Stepwise redesign of a three-helix minibinder against Brachymonas lipid A deacylase

The most distinctive feature of this site is a tryptophan on a β-strand of the target, with a second tryptophan a few residues along and two lysines in the loop between them. The target was lipid A deacylase from Brachymonas, and the binder was a 69-residue minibinder. Structures and outcomes alike were computed: each change in binding was judged by a structure prediction model's confidence in the interface, and nothing was tested at the bench.

Target sequence: MHSPSLPTGQLRKAFLAALTFTGFTSSACAFDAGIVAGPAVDGDVSKAGIVLGWDHPGEPLWQGKKWHLGLRHEASVSQWLVKQHKDVVEVGYSPVLRLYRNAPPEQGRFFAEASIGLRLLSRTQVTADKNVSSAFQFSDMLGMGYQWGRDAQHTVGLRYQHISNAGIKKPNPGMDFGVLYYQHRF

Starting binder sequence: MIYYYFKYFREYLERLKKNNDDNGDDDDDDEDIFVKKIIFLFVFFFFSAKGDDAEGIELFFRFLFEFFS

Computed backbone of the complex, before any changes:
């Protein structure tokens, strides 16, 4: 009965490191923090998590008269809630391309987004019937949303997320999630 | 087909970098076309990567890095 667990000092150090990193990046650029949740398409798994995000510093990748394209960086930790099985922890990073419709500062703006990013899973046997083979996975996302508030303070969105190892190791059944998220910019 | 969208995107981006102060009416039409190409690429990247096609992953990062070269 030896469950692997973080010692109290190690957990405190990890928490303090996360706070230090957040404080440092908040000084250099505006961060957002958010929550994400939704079911897998097959219905046996749901996920919920937190996401730290920030816009790539400087100008948008492209600025048009009616639209602009931005790059975001997102770091996330999520838990997969698996029926009748142990949960899975997902951590990862995604570069996210967002195409915004321009709007006056006091109005909200719609956007579409796409991303290919990286994930690490705490286990590869996700359900009794599904083994994703490797802890390393790609995260492919396509989505849309709406951003509003002072200095783009609030964002909500919907993403279809496909997680797979891109055929690097078999079996590679993949996992599809439909997720909703909210992000708050500080 | 996707290569030609990428080539068009690169040529359009270079034209914008050379941009002069002509009037903005032509920019609206060019912008609409450019945005449709971007949306197509978003959809292509997603479905190509979902289909275990390394080409889609490679093209996503090439598209991203075009803005930094």
């Amino acid at each position: 009965m030896h469950s692997p667990s973080l010692p109290t000092g190690q957990l405190r150090k990890a928490f303090l490191a996360a706070l230090t990193f957040t404080g440092f990046t908040s000084s250099a650029c505006a961060f957002d923090a958010g929550i994400v949740a939704g079911p897998a398409v097959d219905g046996d798994v749901s996920k919920a998590g937190i996401v730290l995000g920030w816009d790539h510093p400087g100008e948008p990748l492209w600025q048009g008269k009616k639209w602009h394209l931005g790059l975001r960086h997102e770091a996330s930790v999520s838990q997969w809630l698996v029926k009748q099985h142990k949960d899975v922890v997902e951590v990862g990073y995604s570069p996210v391309l967002r195409l915004y419709r321009n709007a006056p500062p006091e109005q909200g703006r719609f956007f579409a987004e796409a991303s290919i990013g990286l994930r690490l899973l705490s286990r590869t046997q996700v359900t009794a019937d599904k083994n994703v083979s490797s802890a390393f996975q790609f995260s492919d996302m396509l989505g849309m949303g709406y951003q509003w508030g002072r200095d783009a303070q609030h964002t909500v969105g919907l993403r279809y997320q496909h997680i797979s190892n891109a055929g690097i190791k078999k079996p590679n059944p993949g996992m599809d999630f439909g997720v909703l998220y909210y992000q708050h910019r500080f | 087909m996707i290569y030609y969208y990428f080539k068009y995107f690169r040529e359009y981006l270079e034209r914008l970098k050379k941009n002069n102060d002509d009037n903005g009416d032509d920019d609206d039409d060019d912008e609409d076309i450019f945005v449709k190409k971007i949306i197509f690429l978003f959809v292509f990247f997603f479905f190509s990567a979902k289909g275990d096609d390394a080409e889609g992953i490679e093209l996503f990062f090439r598209f991203l890095f075009e803005f930094f070269s």

The tryptophans are target W62 and W67, and the lysines are K65 and K66. Beyond them lies a broad nonpolar surface that includes target L61, L69, L71, P95, L97, L99 and I116, and at the far end a more polar patch with D140, Y160, H162 and D176. In the starting model, helix 2 of the binder ran from the tryptophans to the polar patch, and helix 3 covered the nonpolar surface with phenylalanines. Mutations were made in sets, each on the working design, meaning the best so far. A set's outcome therefore belongs to the set, not to any one member.

The first round combined F46M/K50R/F67V, and the modelled interaction got weaker, so the starting design remained the working design. On helix 2, binder F46 had packed against target D140, M141, L142, Y160 and H162; M46 kept all but H162. R50 preserved the salt bridge of K50 with target D176 and added hydrogen bonds to Y160 and H162. On helix 3, F67 had touched target L61 and L69, while V67 reached only L61. The smaller V67 and the ring-free M46 probably gave up more than the arginine added.

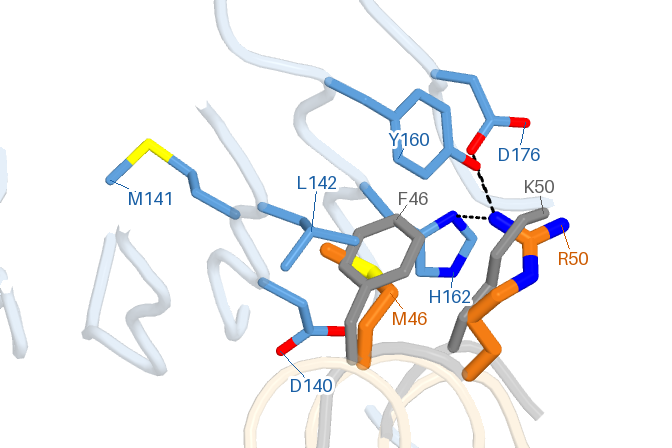
Close-up of F46M and K50R, with the old side chains in gray, the new ones in orange, and target residues D140, M141, L142, Y160, H162 and D176 in blue. In every panel, a dashed line is a polar contact in that particular model; a bond that most other predictions lack is treated as absent in the text.

The second round changed three helix 3 phenylalanines, F60T/F63T/F68Y, and ranked far worse; the working design stayed as it was. F60 had packed on target P95, L97, S115 and I116, F63 on L69 and L97, and F68 on H56, L61 and L71. The variant gave no trustworthy pose, so its new contacts cannot be described. A likely factor is that threonine is small and partly polar, a poor replacement for a phenyl ring against leucine and proline.

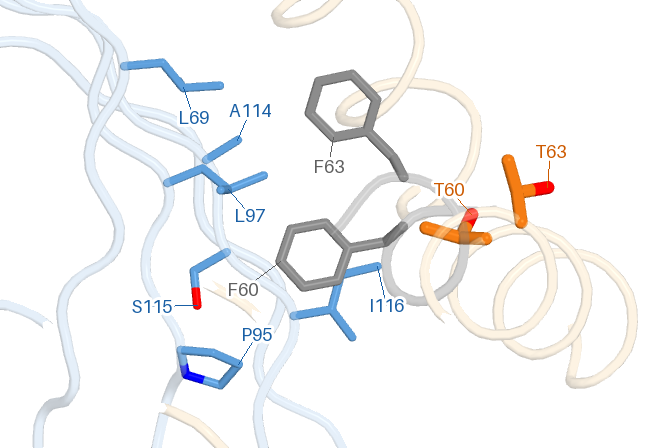
Close-up of F60T and F63T, with the variant laid onto the earlier design's pose, beside target L69, P95, L97, A114, S115 and I116.

The third round introduced L13M/V35A/I39L, and the modelled interaction got stronger, so all three mutations entered the working design. On helix 1, L13 had made no steady contact, whereas M13 packed on target L61. On helix 2, A35 still touched both W62 and W67, and L39 still touched L99. Nearby, binder D32 gained a hydrogen bond to W67, although E31 lost its packing on K66 and W67. One plausible reading is that the smaller alanine eased the fit beside the two bulky indoles, but the three changes were not separated.

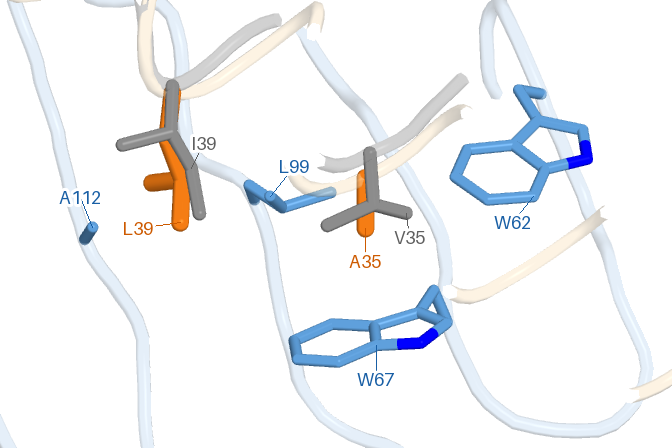
Close-up of V35A and I39L, with target W62, W67, L99 and A112.

The fourth round added F44L/F47L/L64V, and the new set ranked better again and was carried forward. Positions 44 and 47 on helix 2 had no steady target contact before or after, so any effect they had was indirect. On helix 3, V64 kept target L71 and P95 but let go of L97. Elsewhere, F45 picked up L97, F63 picked up L69, and the backbone of K50 formed a hydrogen bond to D140, while F68 lost L61 and L71. These mixed gains and losses do not clearly account for the improvement.

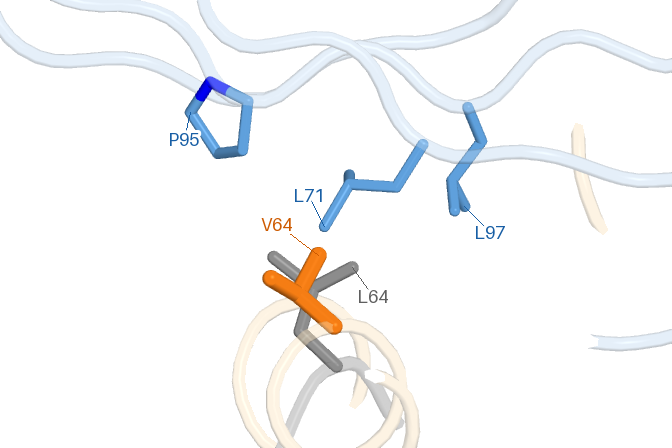
Close-up of L64V, with target L71, P95 and L97.

In the fifth round, F34T/F63A/F67L was expected to reduce affinity sharply, and the working design was kept. T34 still reached target W62. A63, however, had no steady contact where F63 had covered L61, L69 and L97. F67 had by now packed on H56, L61, G70, L71 and L97, with its backbone hydrogen-bonded to H56; L67 held only L61. The loss of two aromatic side chains from the nonpolar surface is the likeliest explanation, though their shares are unknown.

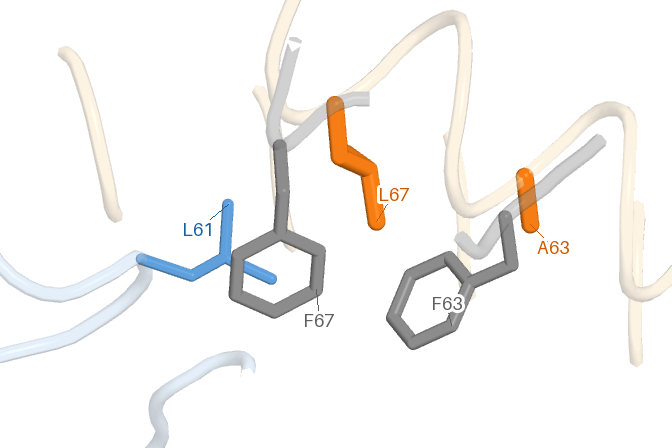
Close-up of F67L and F63A, with the old binder laid onto the new pose, beside target L61.

The sixth round tested A35R/D52G/F60W, which ranked far below the working design and was dropped. A35 had sat against W62 and W67. D52, in the loop between helices 2 and 3, had packed on target A166 and hydrogen-bonded to N172, and F60 had lain on P95, L97, S115 and I116. No reliable pose emerged. The glycine has no side chain to bond N172, and the arginine placed bulk and charge where a small residue had fitted; either could have contributed, as could the larger ring at 60.

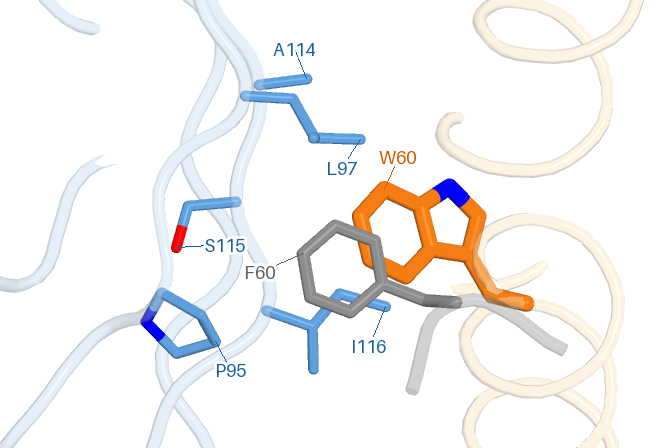
Close-up of F60W, with target P95, L97, A114, S115 and I116.

With L39I/A49E/F67Y, the seventh round, the modelled interaction became much weaker, and the working design stood. I39 kept its contact with target L99. E49 still packed on I116 and D140, and gained F138 and a hydrogen bond to S164, but its negative charge lay close to that of D140. Y67 retained only L61 from the wider contacts of F67. Repulsion between E49 and D140 is a reasonable suspect, and the extra bonds, including a salt bridge from K50 to D176, did not compensate.

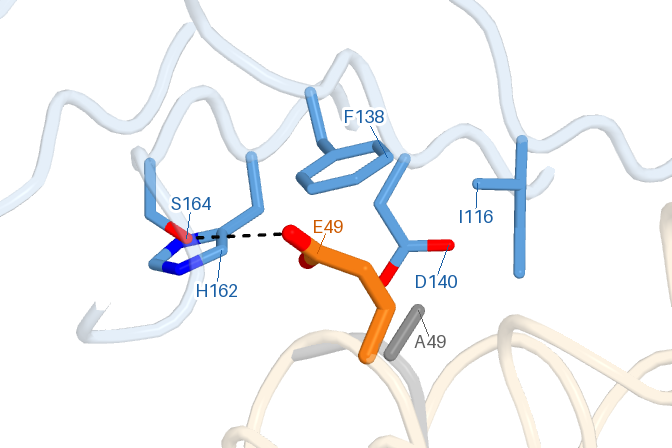
Close-up of A49E, with target I116, F138, D140, H162 and S164.

The eighth round, E31L/A35L/I38M, was another large step down, and none of it was retained. E31 had packed on target W62, G64 and K65, and its side chain had hydrogen-bonded to the backbone of K65, K66 and W67. A35 had touched W62 and W67, and I38 had packed on W62, L69 and L99. The model settled on no dependable pose. Leucine cannot make the hydrogen bonds of E31, which probably mattered in this polar loop, but the other two changes may have contributed.

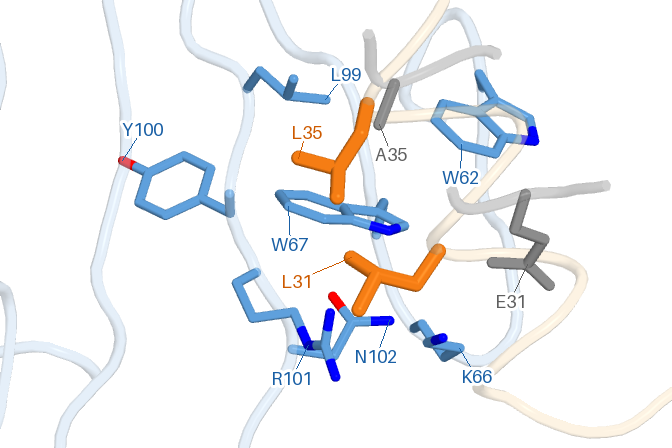
Close-up of E31L and A35L, with the variant laid onto the earlier design's pose, beside target W62, K66, W67, L99, Y100, R101 and N102.

In the ninth round F42M/F45G/F67L was tried, and predicted binding fell steeply, leaving the working design in place. F42 had spanned target L69, L97, R98, L99, A112, E113 and A114; M42 lost L69, L99 and A112. G45 no longer touched L97, and L67 had no steady contact at all. Three phenylalanines had been replaced by residues without rings, so the simplest inference is a broad loss of nonpolar contact.

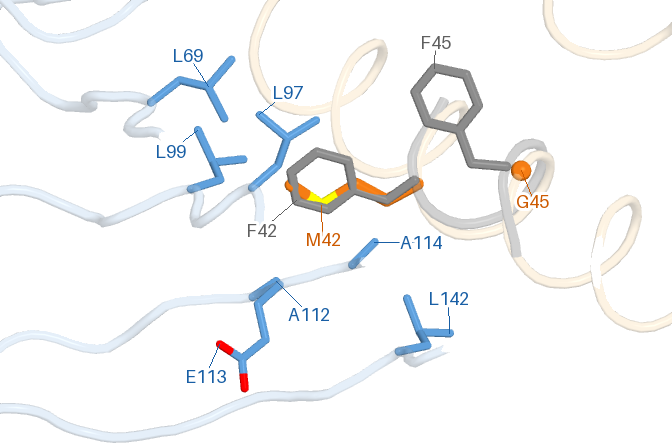
Close-up of F42M and F45G, with target L69, L97, L99, A112, E113, A114 and L142.

The tenth round, D22N/F34P/F63M, also ranked far worse and was set aside. D22 lies in a loop and had made no steady target contact. F34 had packed on target W62, and F63 on L61, L69 and L97. The prediction yielded no pose worth reading. Proline within a helix commonly disrupts it, so F34P may have disturbed helix 2 itself, but the effect of F63M cannot be separated from it.

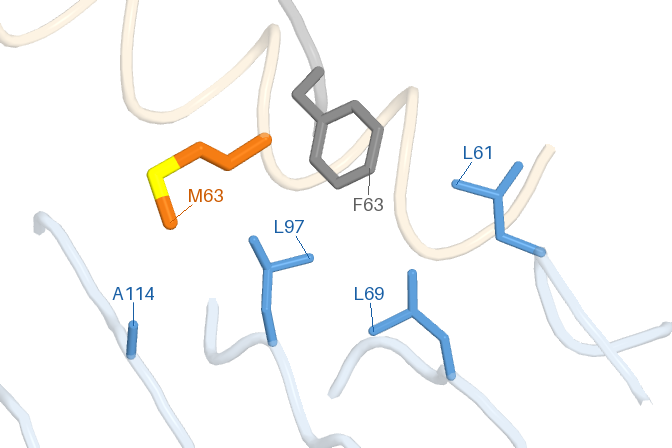
Close-up of F63M, with the variant laid onto the earlier design's pose, beside target L61, L69, L97 and A114.

For the eleventh round, D32F/F60I/F68A, affinity was expected to drop heavily, and the working design did not change. D32 had formed salt bridges with target K66 and R101 and a hydrogen bond to W67. F60 had covered P95, L97, S115 and I116, and F68 had packed on H56. Again the pose was too uncertain to interpret. Phenylalanine cannot replace the charge of D32 beside two basic residues, which is one probable cost among three.

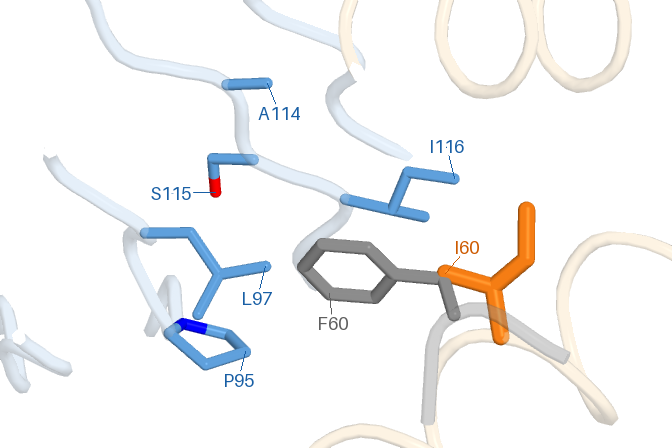
Close-up of F60I, with target P95, L97, A114, S115 and I116.

The twelfth round joined K50H/F67L/F68V, and the modelled interaction was again far weaker, so the previous residues stayed. H50 still packed on target H162 but lost the backbone hydrogen bond to D140. L67 kept only L61, and V68 still touched H56. The neighboring F63 lost L61 and L69. Taken together, the smaller side chains at 67 and 68 seem to have loosened this end of helix 3.

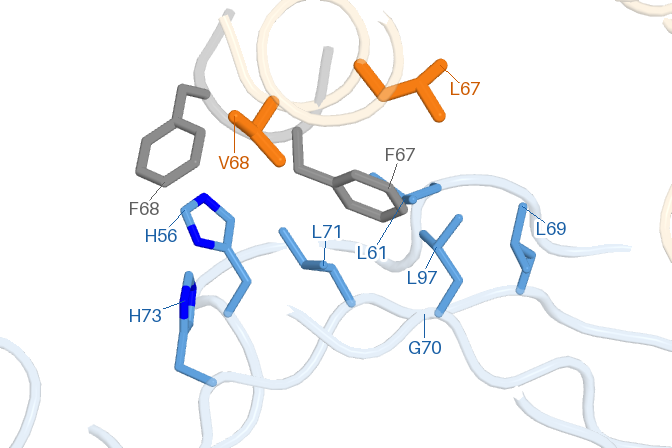
Close-up of F67L and F68V, with target H56, L61, L69, G70, L71, H73 and L97.

The thirteenth round, D27L/D28L/F42M, ranked far below the working design, which was retained. D27 had made only marginal contact with target K65, while D28 had packed on K66 and bonded to it through its backbone. Neither leucine kept a steady contact. M42 lost L69 and A112, and the whole binder shifted in its pose. Removing two negative charges next to K65 and K66 probably weakened the attraction there, even though D29 formed a new salt bridge with K66.

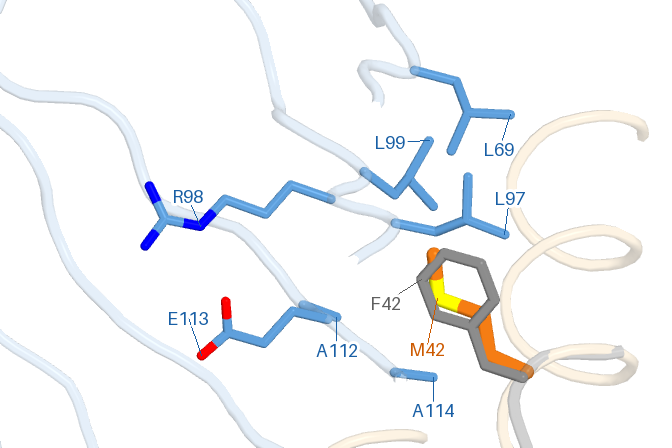
Close-up of F42M, with target L69, L97, R98, L99, A112, E113 and A114.

In the fourteenth round M13I/F42M/F67L ranked worse, a plain loss but not a drastic one, and the working design held. I13 only grazed target L61, M42 again lost L69 and A112, and L67 again kept L61 alone. Reduced nonpolar contact fits the result. The comparison with the ninth round is instructive: F42M and F67L appeared in both, and the set containing F45G fared much worse than the one containing M13I, which hints that F45 matters.

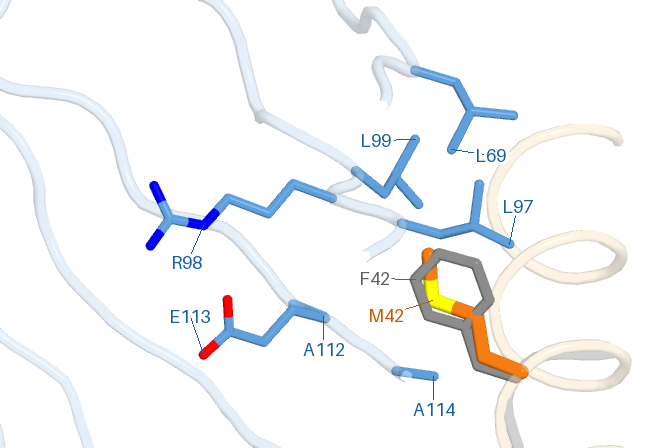
Close-up of F42M, with target L69, L97, R98, L99, A112, E113 and A114.

The fifteenth round, A35V/F46W/F67L, was predicted to bind much more weakly and was not adopted. V35 touched W62 and W67 just as A35 had. W46 kept target D140, M141, L142 and Y160 but lost H162, and L67 once more held only L61. K50 gained a salt bridge with D176, while D32 lost its hydrogen bond to W67. The listed contacts do not fully explain so large a fall; the bulkier indole may have fitted poorly at 46.

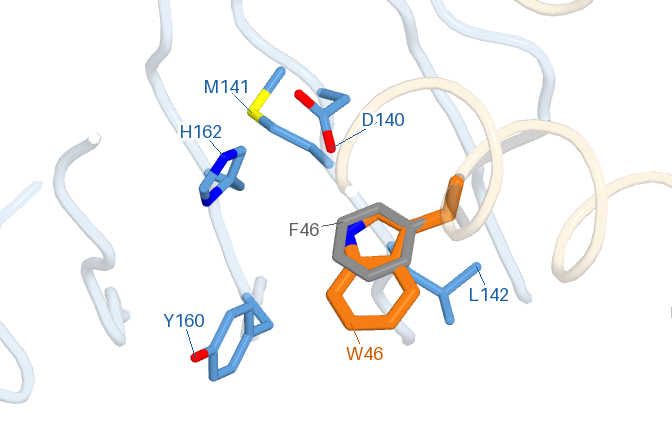
Close-up of F46W, with target D140, M141, L142, Y160 and H162.

The sixteenth round, F34L/A35S/F46Y, ranked far worse as well, and the working design was left intact. F34 had packed on target W62, A35 on W62 and W67, and F46 on D140, M141, L142, Y160 and H162. With no credible pose, the new contacts are unknown. Leucine lacks the ring of F34, and serine and tyrosine each add a hydroxyl to a nonpolar position, but the result does not show which change did the damage.

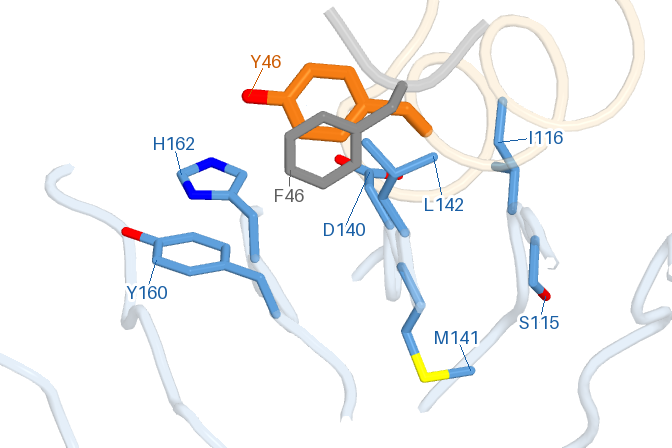
Close-up of F46Y, with the variant laid onto the earlier design's pose, beside target S115, I116, D140, M141, L142, Y160 and H162.

The best design overall was therefore the one reached in the fourth round, carrying L13M/V35A/I39L and F44L/F47L/L64V. It ranked far better than the starting design, and its modelled interface was confident.

Final binder sequence: MIYYYFKYFREYMERLKKNNDDNGDDDDDDEDIFAKKILFLFVLFFLSAKGDDAEGIELFFRFVFEFFS

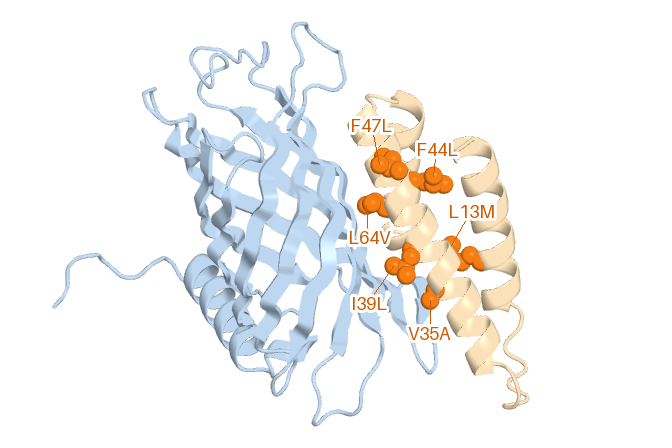
The whole final complex, with the target in pale blue, the binder in pale orange, and the side chains that differ from the start as orange spheres.

Taken together, the predictions favor a binder that meets this target with two kinds of surface. Against the nonpolar strands, they favor phenylalanine at 42, 60, 63 and 67, with F45 and F68 in support. Every replacement tried at these positions belonged to a set that ranked worse, whether the new side chain was smaller, more polar or, at 60, larger. F46 suits the patch around D140 and Y160 better, as far as the sets show, than methionine, tryptophan or tyrosine. Beside W62 and W67, the predictions favor F34 together with a small A35; sets with arginine, leucine, valine or serine at 35 all lost ground.

Around target K65, K66 and R101, acidic residues are favored: E31 for the loop backbone, D32 for the basic side chains, and D28 close to K66. D52 appears useful near N172. A negative charge at 49, close to D140, is best avoided, as are proline at 34 and glycine at 52. M13, L39 and V64 came in with favorable sets, but their separate contributions remain unknown. I57 and F61 were never varied, so the case for them rests on their modelled contacts with I116 alone. Since no mutation was tested singly, each of these preferences is a lead to be checked by single changes and, ultimately, by measurement.